# Interface substitutions in a nanobody designed against a MarR family regulator

The target is a MarR family transcriptional regulator from Coriobacteriia.

Target sequence: MDDLVNQLSRTLAQANRFIAIKLKERGLDGIAPSHGDILMQLFACGEQPMQELARAIGRDPSTVTALVKKLAAAGYVRTEKGVEDRRATIVSLTERGRGLRGEFEAVSKELSVVQGLGIDPTDMETARRVLGTVRDNFEHALKKEDGHGRGA

Starting nanobody, numbered sequentially along the chain: QVQLVESGGGLVQAGGSLRLACIASGRTFSDYAMAWFRQAPGKEREFVAAIMPFFGSTYYGESVKGRFTISRDNAKNTVYLQMNRLKPEDTAVYFCAAVRSWEGPLTKPESYDFWGQGTQVTVSS

Here is the predicted structure of the unmutated complex.
């Protein structure tokens, strides 16, 4: 097994555990790290169609729909039909959802401190670039596998 | 009192690269969201990229995704824009912007409290 892929998986698991603990300390037990990506995208980019939200965070549309439904049930987001395209579902933050921004910024600050302990900022920048390249390599390889679907 | 000063602009051939820097003075911007916008003649300001404080999550306009990289160095109070594979359509004045307590989306110019004067980037065919 490739040690890099295993290390990434273990690192993500620990980071998600840390985030979950910090959200619980702040009284946000019902919010998982996977919900955080949706909330952060809405904080940064504002209301947007469900399909655009899924594309932006790199997740399957049906998975994002399920996560948005949970956030809506908790009162953090709401959904509406699009004015110009009624097949589009527009996702937006409620006032309660906007109130989470400060909590998520605080958790992000704690995460960044722990993440960077003993690491030169230049090395962190290099790591981000390398991981981006690795992700792109897999994306490219997967496109080649799809292209092999045309048989003789 | 608070100033954002862009540098690194200039003339470059299509396919080339430039790195812009935005140096802040008058206060520390480590807890600010920082962004780059651009404006071509006769056009409205277009969102290019933003970087969040602390963890440093980044966001990009669709026309530059995959070619441009925003980064920050809080010790130098500086935000950077690495621009690769430049196209003539990237020709514009590039502006640095900052905000600490934002309520609107970071893709909108109205969300930002501080602006630099801009640096010209010209990409020739």
């Amino acid at each position: 097994m490739d040690d890099l892929v295993n290390q990434l998986s273990r690192t993500l698991a620990q980071a998600n555990r840390f985030i979950a603990i910090k959200l619980k300390e702040r009284g946000l037990d019902g919010i998982a790290p996977s919900h955080g990506d949706i909330l952060m995208q809405l904080f940064a980019c504002g209301e947007q169609p469900m399909q655009e939200l899924a594309r932006a965070i790199g997740r399957d549309p049906s998975t994002v729909t399920a996560l948005v439904k949970k956030l809506a049930a908790a009162g953090y987001v709401r959904t509406e039909k699009g004015v110009e395209d009624r097949r589009a579902t527009i996702v937006s933050l409620t006032e309660r959802g906007r109130g989470l921004r400060g909590e998520f910024e605080a958790v992000s600050k704690e995460l960044s401190v722990v993440q960077g302990l003993g690491i030169d900022p230049t090395d962190m920048e290099t790591a981000r670039r390398v991981l981006g390249t690795v992700r792109d390599n897999f994306e490219h390889a997967l496109k080649k596998e799809d292209g092999h679907g045309r048989g003789a | 009192q608070v100033q954002l000063v862009e540098s690194g602009g200039g003339l470059v051939q299509a396919g080339g690269s430039l790195r812009l820097a935005c140096i802040a003075s008058g206060r520390t911007f480590s807890d600010y969201a920082m962004a780059w916008f651009r404006q071509a003649p006769g056009k409205e300001r277009e969102f290019v990229a933003a970087i969040m404080p602390f963890f440093g999550s980044t966001y990009y306009g669709e026309s530059v995704k995959g070619r441009f990289t925003i980064s920050r160095d809080n010790a130098k109070n500086t935000v950077y824009l690495q621009m690769n594979r430049l196209k003539p359509e990237d020709t514009a004045v590039y502006f640095c912007a900052a905000v600490r307590s934002w309520e609107g989306p970071l893709t909108k110019p109205e969300s930002y409290d501080f602006w630099g004067q801009g640096t010209q980037v010209t990409v020739s065919s």

All structures and binding outcomes described here are computed rather than measured.

## The CDR2 loop

Round 1 applies F55H/Y59Q to the starting design, whose placement on the target is too uncertain to assign contacts to binder Phe55 or Tyr59. As far as binding the target goes, the pair is predicted to be detrimental, and it is dropped. The variant has no reliable placement either, so contacts cannot explain the result. Both substitutions make CDR2 more polar, which may remove surface useful for packing.

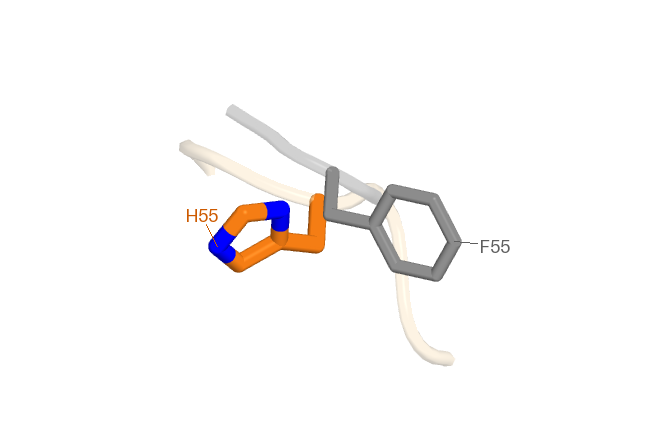
F55H, with the old binder overlaid on the new pose, the old side chain gray and the new one orange; target residues, blue in close-ups, are too distant to be drawn. Here and below, any dashes link polar atoms that lie close in one sampled model; the discussion ignores those that don't recur across predictions.

Round 2 tries F55W, again on the starting design, where binder Phe55 has no defined partners. Here F55W raises predicted binding, and the variant becomes the best design so far. A credible pose emerges, with binder Trp55 against target Ile19, Met40, Phe104 and Ser108, all in helices. The broader indole ring probably helps anchor the loop on this mostly hydrophobic patch.

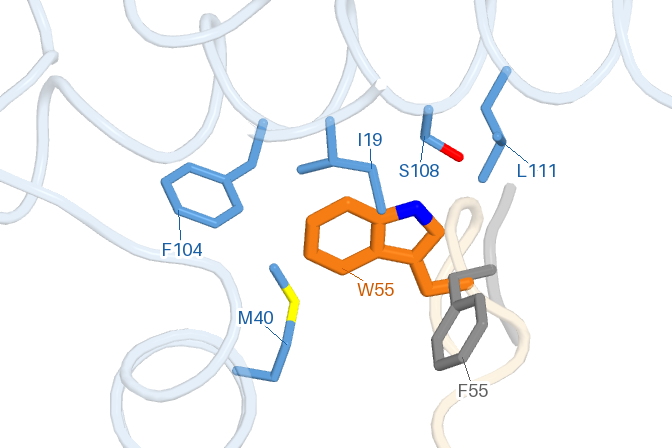
F55W, with the old binder overlaid on the new pose, beside target Ile19, Met40, Phe104, Ser108 and Leu111.

Round 3 introduces F54S/T107V. Binder Phe54 rests on target Met40, Glu105 and Ser108, while Thr107 in CDR3 grazes target Ala44 and Cys45. The takeaway for F54S/T107V is that predicted binding deteriorates, and neither substitution is kept. The nanobody can no longer be placed with confidence. Exchanging a well-packed ring for a small polar serine is the likelier cause, although the valine's effect is not isolated.

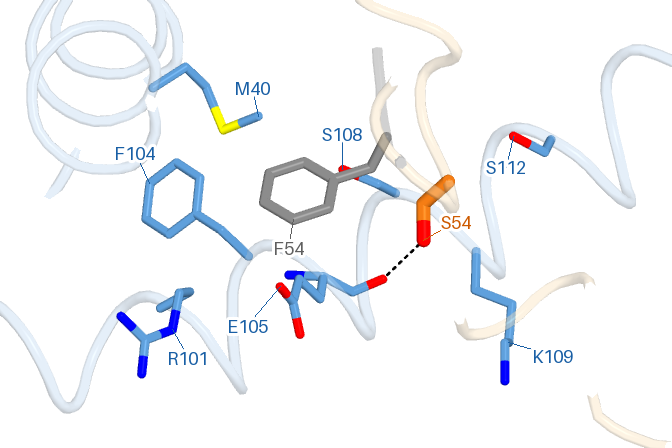
F54S among target residues including Met40, Phe104, Glu105 and Ser108.

Round 4 makes P53N at a binder proline with no consistent target contact. The P53N variant is expected to gain affinity for the target, and Asn53 joins Trp55 in the best design so far. The asparagine forms a hydrogen bond with target Glu105. Binder Phe54, Trp55 and Trp102 gain packing against target Phe104, Gly36 and Phe43, respectively, although Trp102 loses its hydrogen bond to the Phe43 backbone. Asparagine offers the glutamate a donor that proline lacks, and removing proline's backbone constraint may also let the neighbouring rings settle.

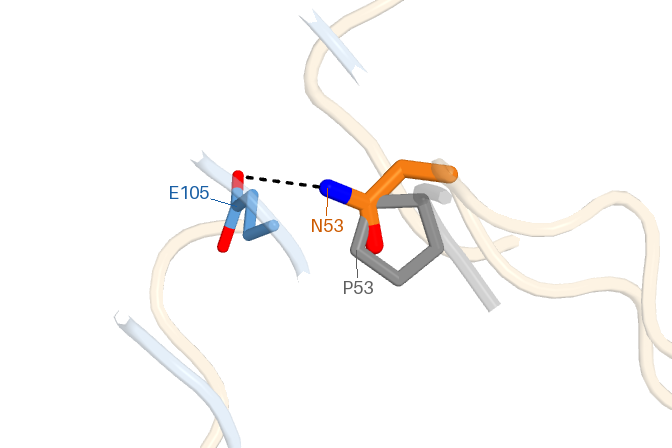
P53N beside target Glu105.

## The helix end at target Cys45 and the adjoining face

Round 5 tests P105I/T107M in CDR3. Binder Pro105 skims target Phe43, Ala44, Cys45 and Gly46, where a helix gives way to a loop, and binder Thr107 now lies against Cys45. The pair is flagged for a predicted loss of affinity and is set aside. Both new side chains keep the contacts of the old ones, so the contacts offer no clear explanation. The extra hydrophobic bulk finds no new partner.

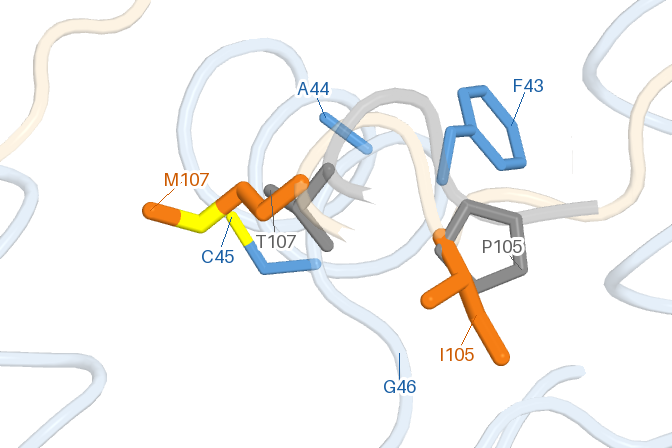
P105I/T107M beside target Phe43, Ala44, Cys45 and Gly46.

Round 6 introduces F54L/S101T. Binder Phe54 spans target Met40, Arg101, Phe104, Glu105 and Ser108, whereas binder Ser101 only brushes target Arg101. For binding to the target, the pair is predicted to be strongly detrimental, and it is discarded. Binder Leu54 no longer packs against target Arg101 or Ser108, binder Trp55 loses target Gly36, and binder Thr101 remains peripheral. Leucine is hydrophobic but lacks a broad, flat ring. The lost coverage points to position 54, though the threonine may contribute.

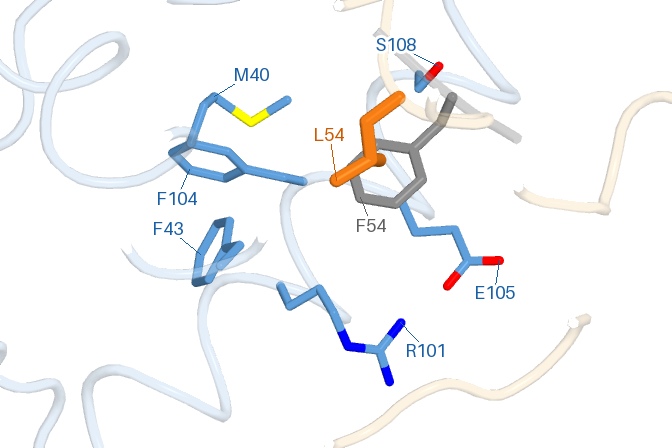
F54L among target Met40, Phe43, Arg101, Phe104, Glu105 and Ser108.

Round 7 makes Y59I. Binder Tyr59 hydrogen-bonds to the backbone of target Met40 and lies across target Gln41, Ala44 and Cys45. Here Y59I keeps computed binding about steady, and the best design so far retains tyrosine. Binder Ile59 contacts only target Ala44 and Cys45, while binder Met52 and Thr107 lose their respective packing against those residues. The tyrosine's hydrogen bond apparently adds little net benefit, perhaps because it merely replaces bonds to water.

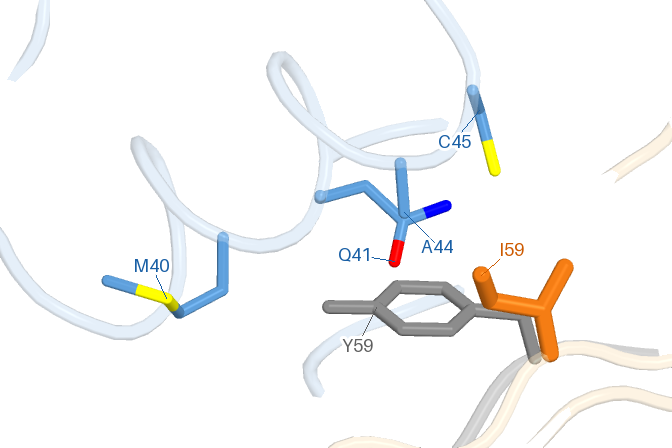
Y59I beside target Met40, Gln41, Ala44 and Cys45.

Round 8 tries P105L, at the binder proline that lightly touches target Phe43 through Gly46. The takeaway for P105L is that modelled binding holds roughly steady, so proline stays. Leucine sits more closely against target Ala44, Cys45 and Gly46. That added contact may be offset by the loss of proline's rigidity, or it may simply be worth little at this edge of the site.

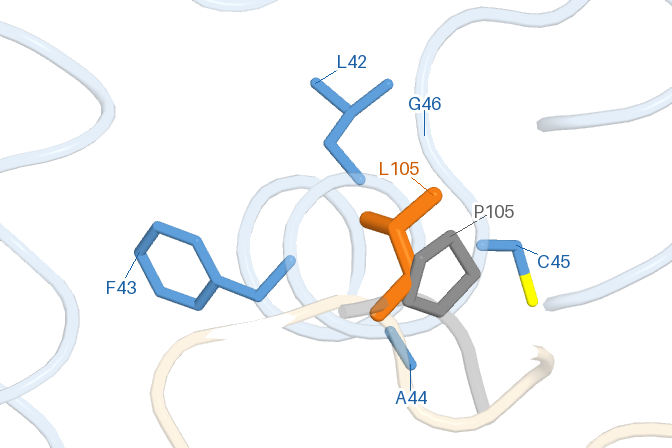
P105L beside target Leu42, Phe43, Ala44, Cys45 and Gly46.

## The surface around target Met40

Round 9 introduces W55S. Binder Trp55 lies against target Gly36, Met40 and Phe104, and its backbone hydrogen-bonds to target Ser108. The W55S variant is expected to lose a great deal of affinity and is not carried forward. No dependable pose remains. Serine has the same backbone groups but cannot cover the hydrophobic patch, which suggests that side-chain packing here holds the loop in position.

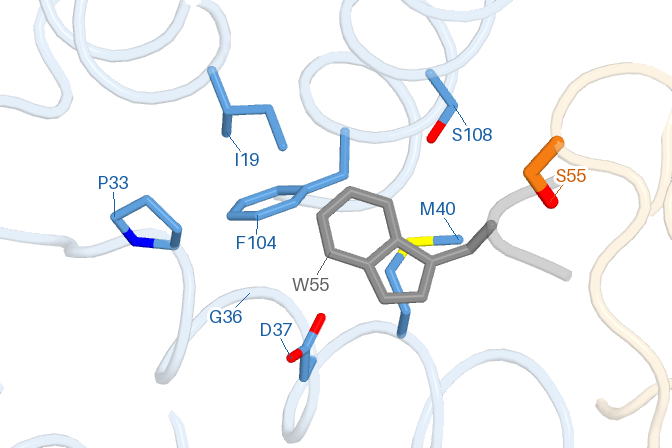
W55S among target residues including Ile19, Gly36, Met40, Phe104 and Ser108.

Round 10 makes M52F, where binder Met52 contacts target Met40 and Ala44. The flag on M52F is a predicted affinity loss, and methionine is retained. Binder Phe52 additionally reaches target Phe43, and binder Tyr59 gains a hydrogen bond to the backbone of target Gln41, but binder Leu106 loses its packing against target Ala44. A rigid ring may crowd CDR3 where flexible methionine can adapt, so added contacts need not mean a better fit.

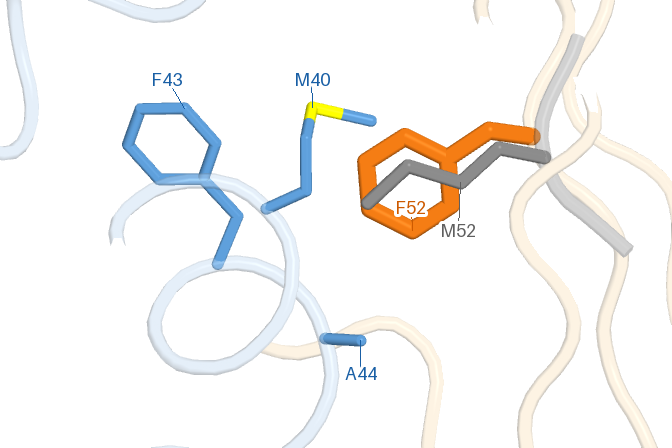
M52F beside target Met40, Phe43 and Ala44.

Round 11 tests F54H/Y59L. Binder Phe54 covers target Met40 and the helical face from Arg101 to Ser108, while binder Tyr59 meets target Gln41, Ala44, Cys45 and the Met40 backbone. In terms of target binding, the pair is predicted to be highly detrimental, and both substitutions are dropped. The binder's placement becomes uncertain. Because position 59 tolerates an aliphatic residue in round 7, the smaller, more polar ring of His54 is the main suspect, although leucine need not behave like isoleucine.

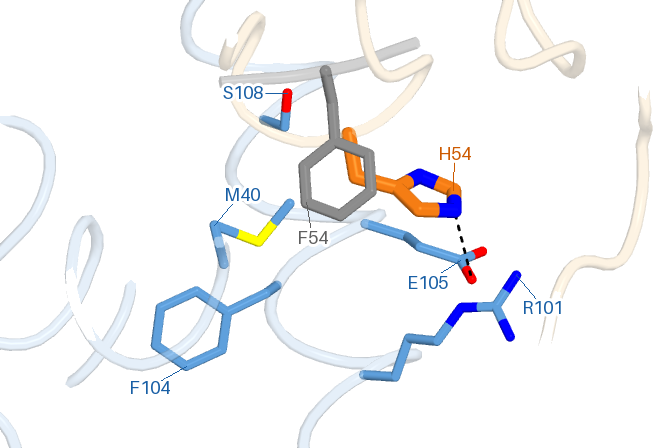
F54H among target Met40, Arg101, Phe104, Glu105 and Ser108.

## CDR3 contacts and binder position 55

Round 12 examines T107M alone, at the binder threonine that rests on target Cys45. Here T107M lowers predicted binding, leaving the best design so far unchanged. Methionine contacts the same cysteine, so the contacts do not reveal the cause. A long, flexible side chain may cost more to immobilize without offering extra packing. This substitution could also account for at least part of the loss in round 5.

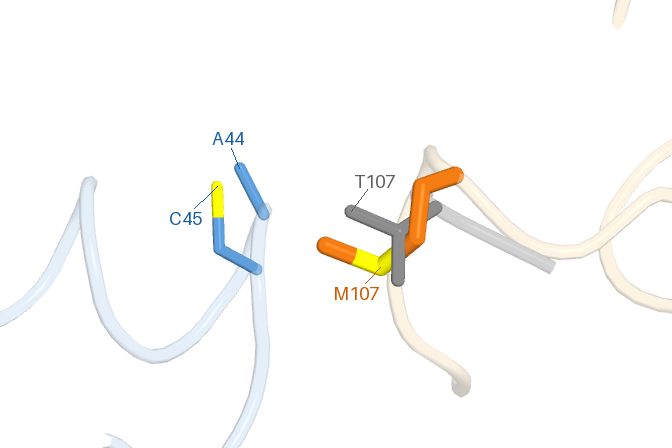
T107M beside target Ala44 and Cys45.

Round 13 introduces W55P/G104N. Binder Trp55 engages target Gly36, Met40, Phe104 and Ser108, and binder Gly104 makes glancing contact with target Phe43. The takeaway for W55P/G104N is that computed binding deteriorates, and the pair is not kept. The pose shifts, leaving binder Pro55 just in reach of target Ser108 and binder Asn104 without a stable partner. Binder Met52, Asn53 and Phe54 lose their respective interactions with target Ala44, Glu105 and Met40. New contacts from binder Phe54 to target Ser112 and binder Trp102 to target Ala44 apparently fail to compensate. Losing the indole is a plausible cause, but adding proline or removing glycine can also reshape a loop.

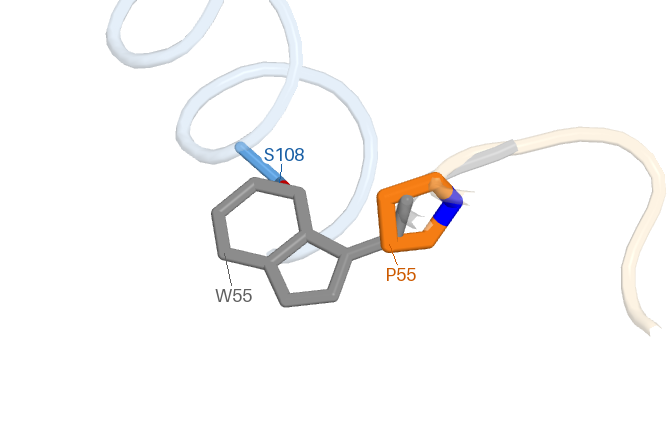
W55P, with the old binder overlaid on the new pose, beside target Ser108.

Round 14 tests W55F/T107I. Binder Trp55 occupies the patch at target Gly36, Met40, Phe104 and Ser108, and binder Thr107 sits against target Cys45. The W55F/T107I variant is expected to gain affinity and becomes the best design so far. Binder Phe55 packs against target Met40, Phe104 and Ser108 and preserves the backbone hydrogen bond to Ser108. Binder Ile107 still contacts target Cys45 and adds a backbone-to-backbone hydrogen bond with target Ala44. Elsewhere, binder Met52 gains target Phe43, while binder Tyr59 loses target Cys45.

Unlike methionine, isoleucine keeps threonine's β-branching, which may hold the backbone in a suitable shape for this bond. Since round 2 favors tryptophan over phenylalanine, Ile107 is a plausible source of the gain. That comparison has a different background, however, and neither substitution is isolated here.

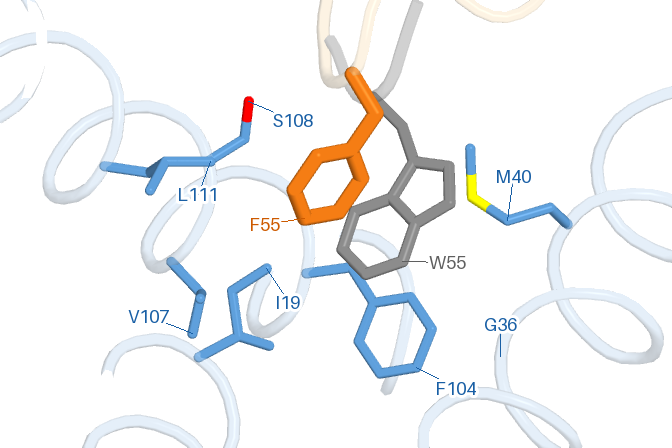
W55F among target residues including Ile19, Gly36, Met40, Phe104 and Ser108.

Round 15 makes P105W, where binder Pro105 now rests against target Cys45 and Gly46. P105W is flagged for a large predicted loss of affinity and is discarded. The variant has no trustworthy pose from which to read contacts. Given that leucine is tolerated in round 8, the indole may be too bulky for this helix end, especially with CDR3 now more closely engaged.

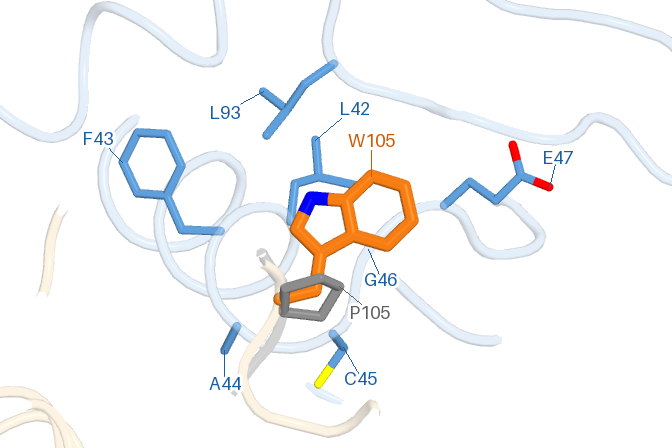
P105W beside target Leu42 through Glu47 and Leu93.

## The interface as a whole

The best design overall comes from round 14: QVQLVESGGGLVQAGGSLRLACIASGRTFSDYAMAWFRQAPGKEREFVAAIMNFFGSTYYGESVKGRFTISRDNAKNTVYLQMNRLKPEDTAVYFCAAVRSWEGPLIKPESYDFWGQGTQVTVSS

It differs from the start only by P53N/T107I, since position 55 returns to phenylalanine. Its predicted binding is far better than that of the starting design, and its interface is modelled with moderate confidence.

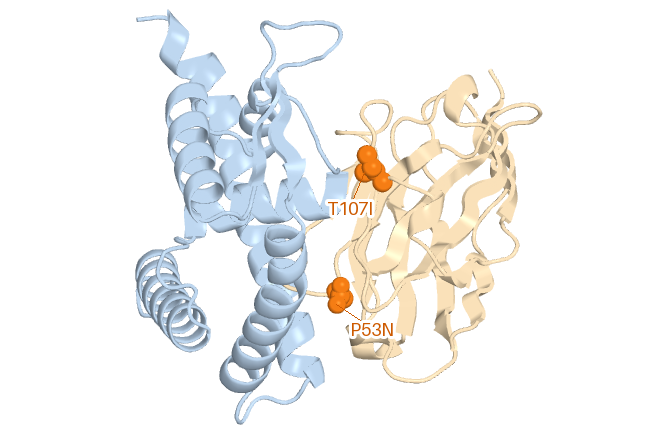
The whole final complex, with the target pale blue, the binder pale orange and the side chains that differ from the start as orange spheres.

The predictions favor large, hydrophobic aromatic residues at binder positions 54 and 55, covering target Met40 and Phe104: phenylalanine at 54, and phenylalanine or tryptophan at 55. Beside them, they favor flexible methionine at 52 and asparagine at 53 as a hydrogen-bond donor to target Glu105. Binder position 59 accepts tyrosine or isoleucine. Binder Trp102 contacts target Phe43 and Arg101, and binder Asp31 forms a salt bridge with target Lys109 while lying near the like-charged Glu105, but neither binder position is varied.

At the target's helix end, the favored design hydrogen-bonds the backbones of binder Leu106 and Ile107 to that of target Ala44. Proline or leucine suits binder position 105, and β-branched isoleucine appears to suit 107, though it is tested only alongside W55F. The predictions disfavor serine at 55, phenylalanine at 52, tryptophan at 105 and methionine at 107. They also disfavor every paired substitution tried that puts a smaller or more polar residue than phenylalanine at 54 or 55.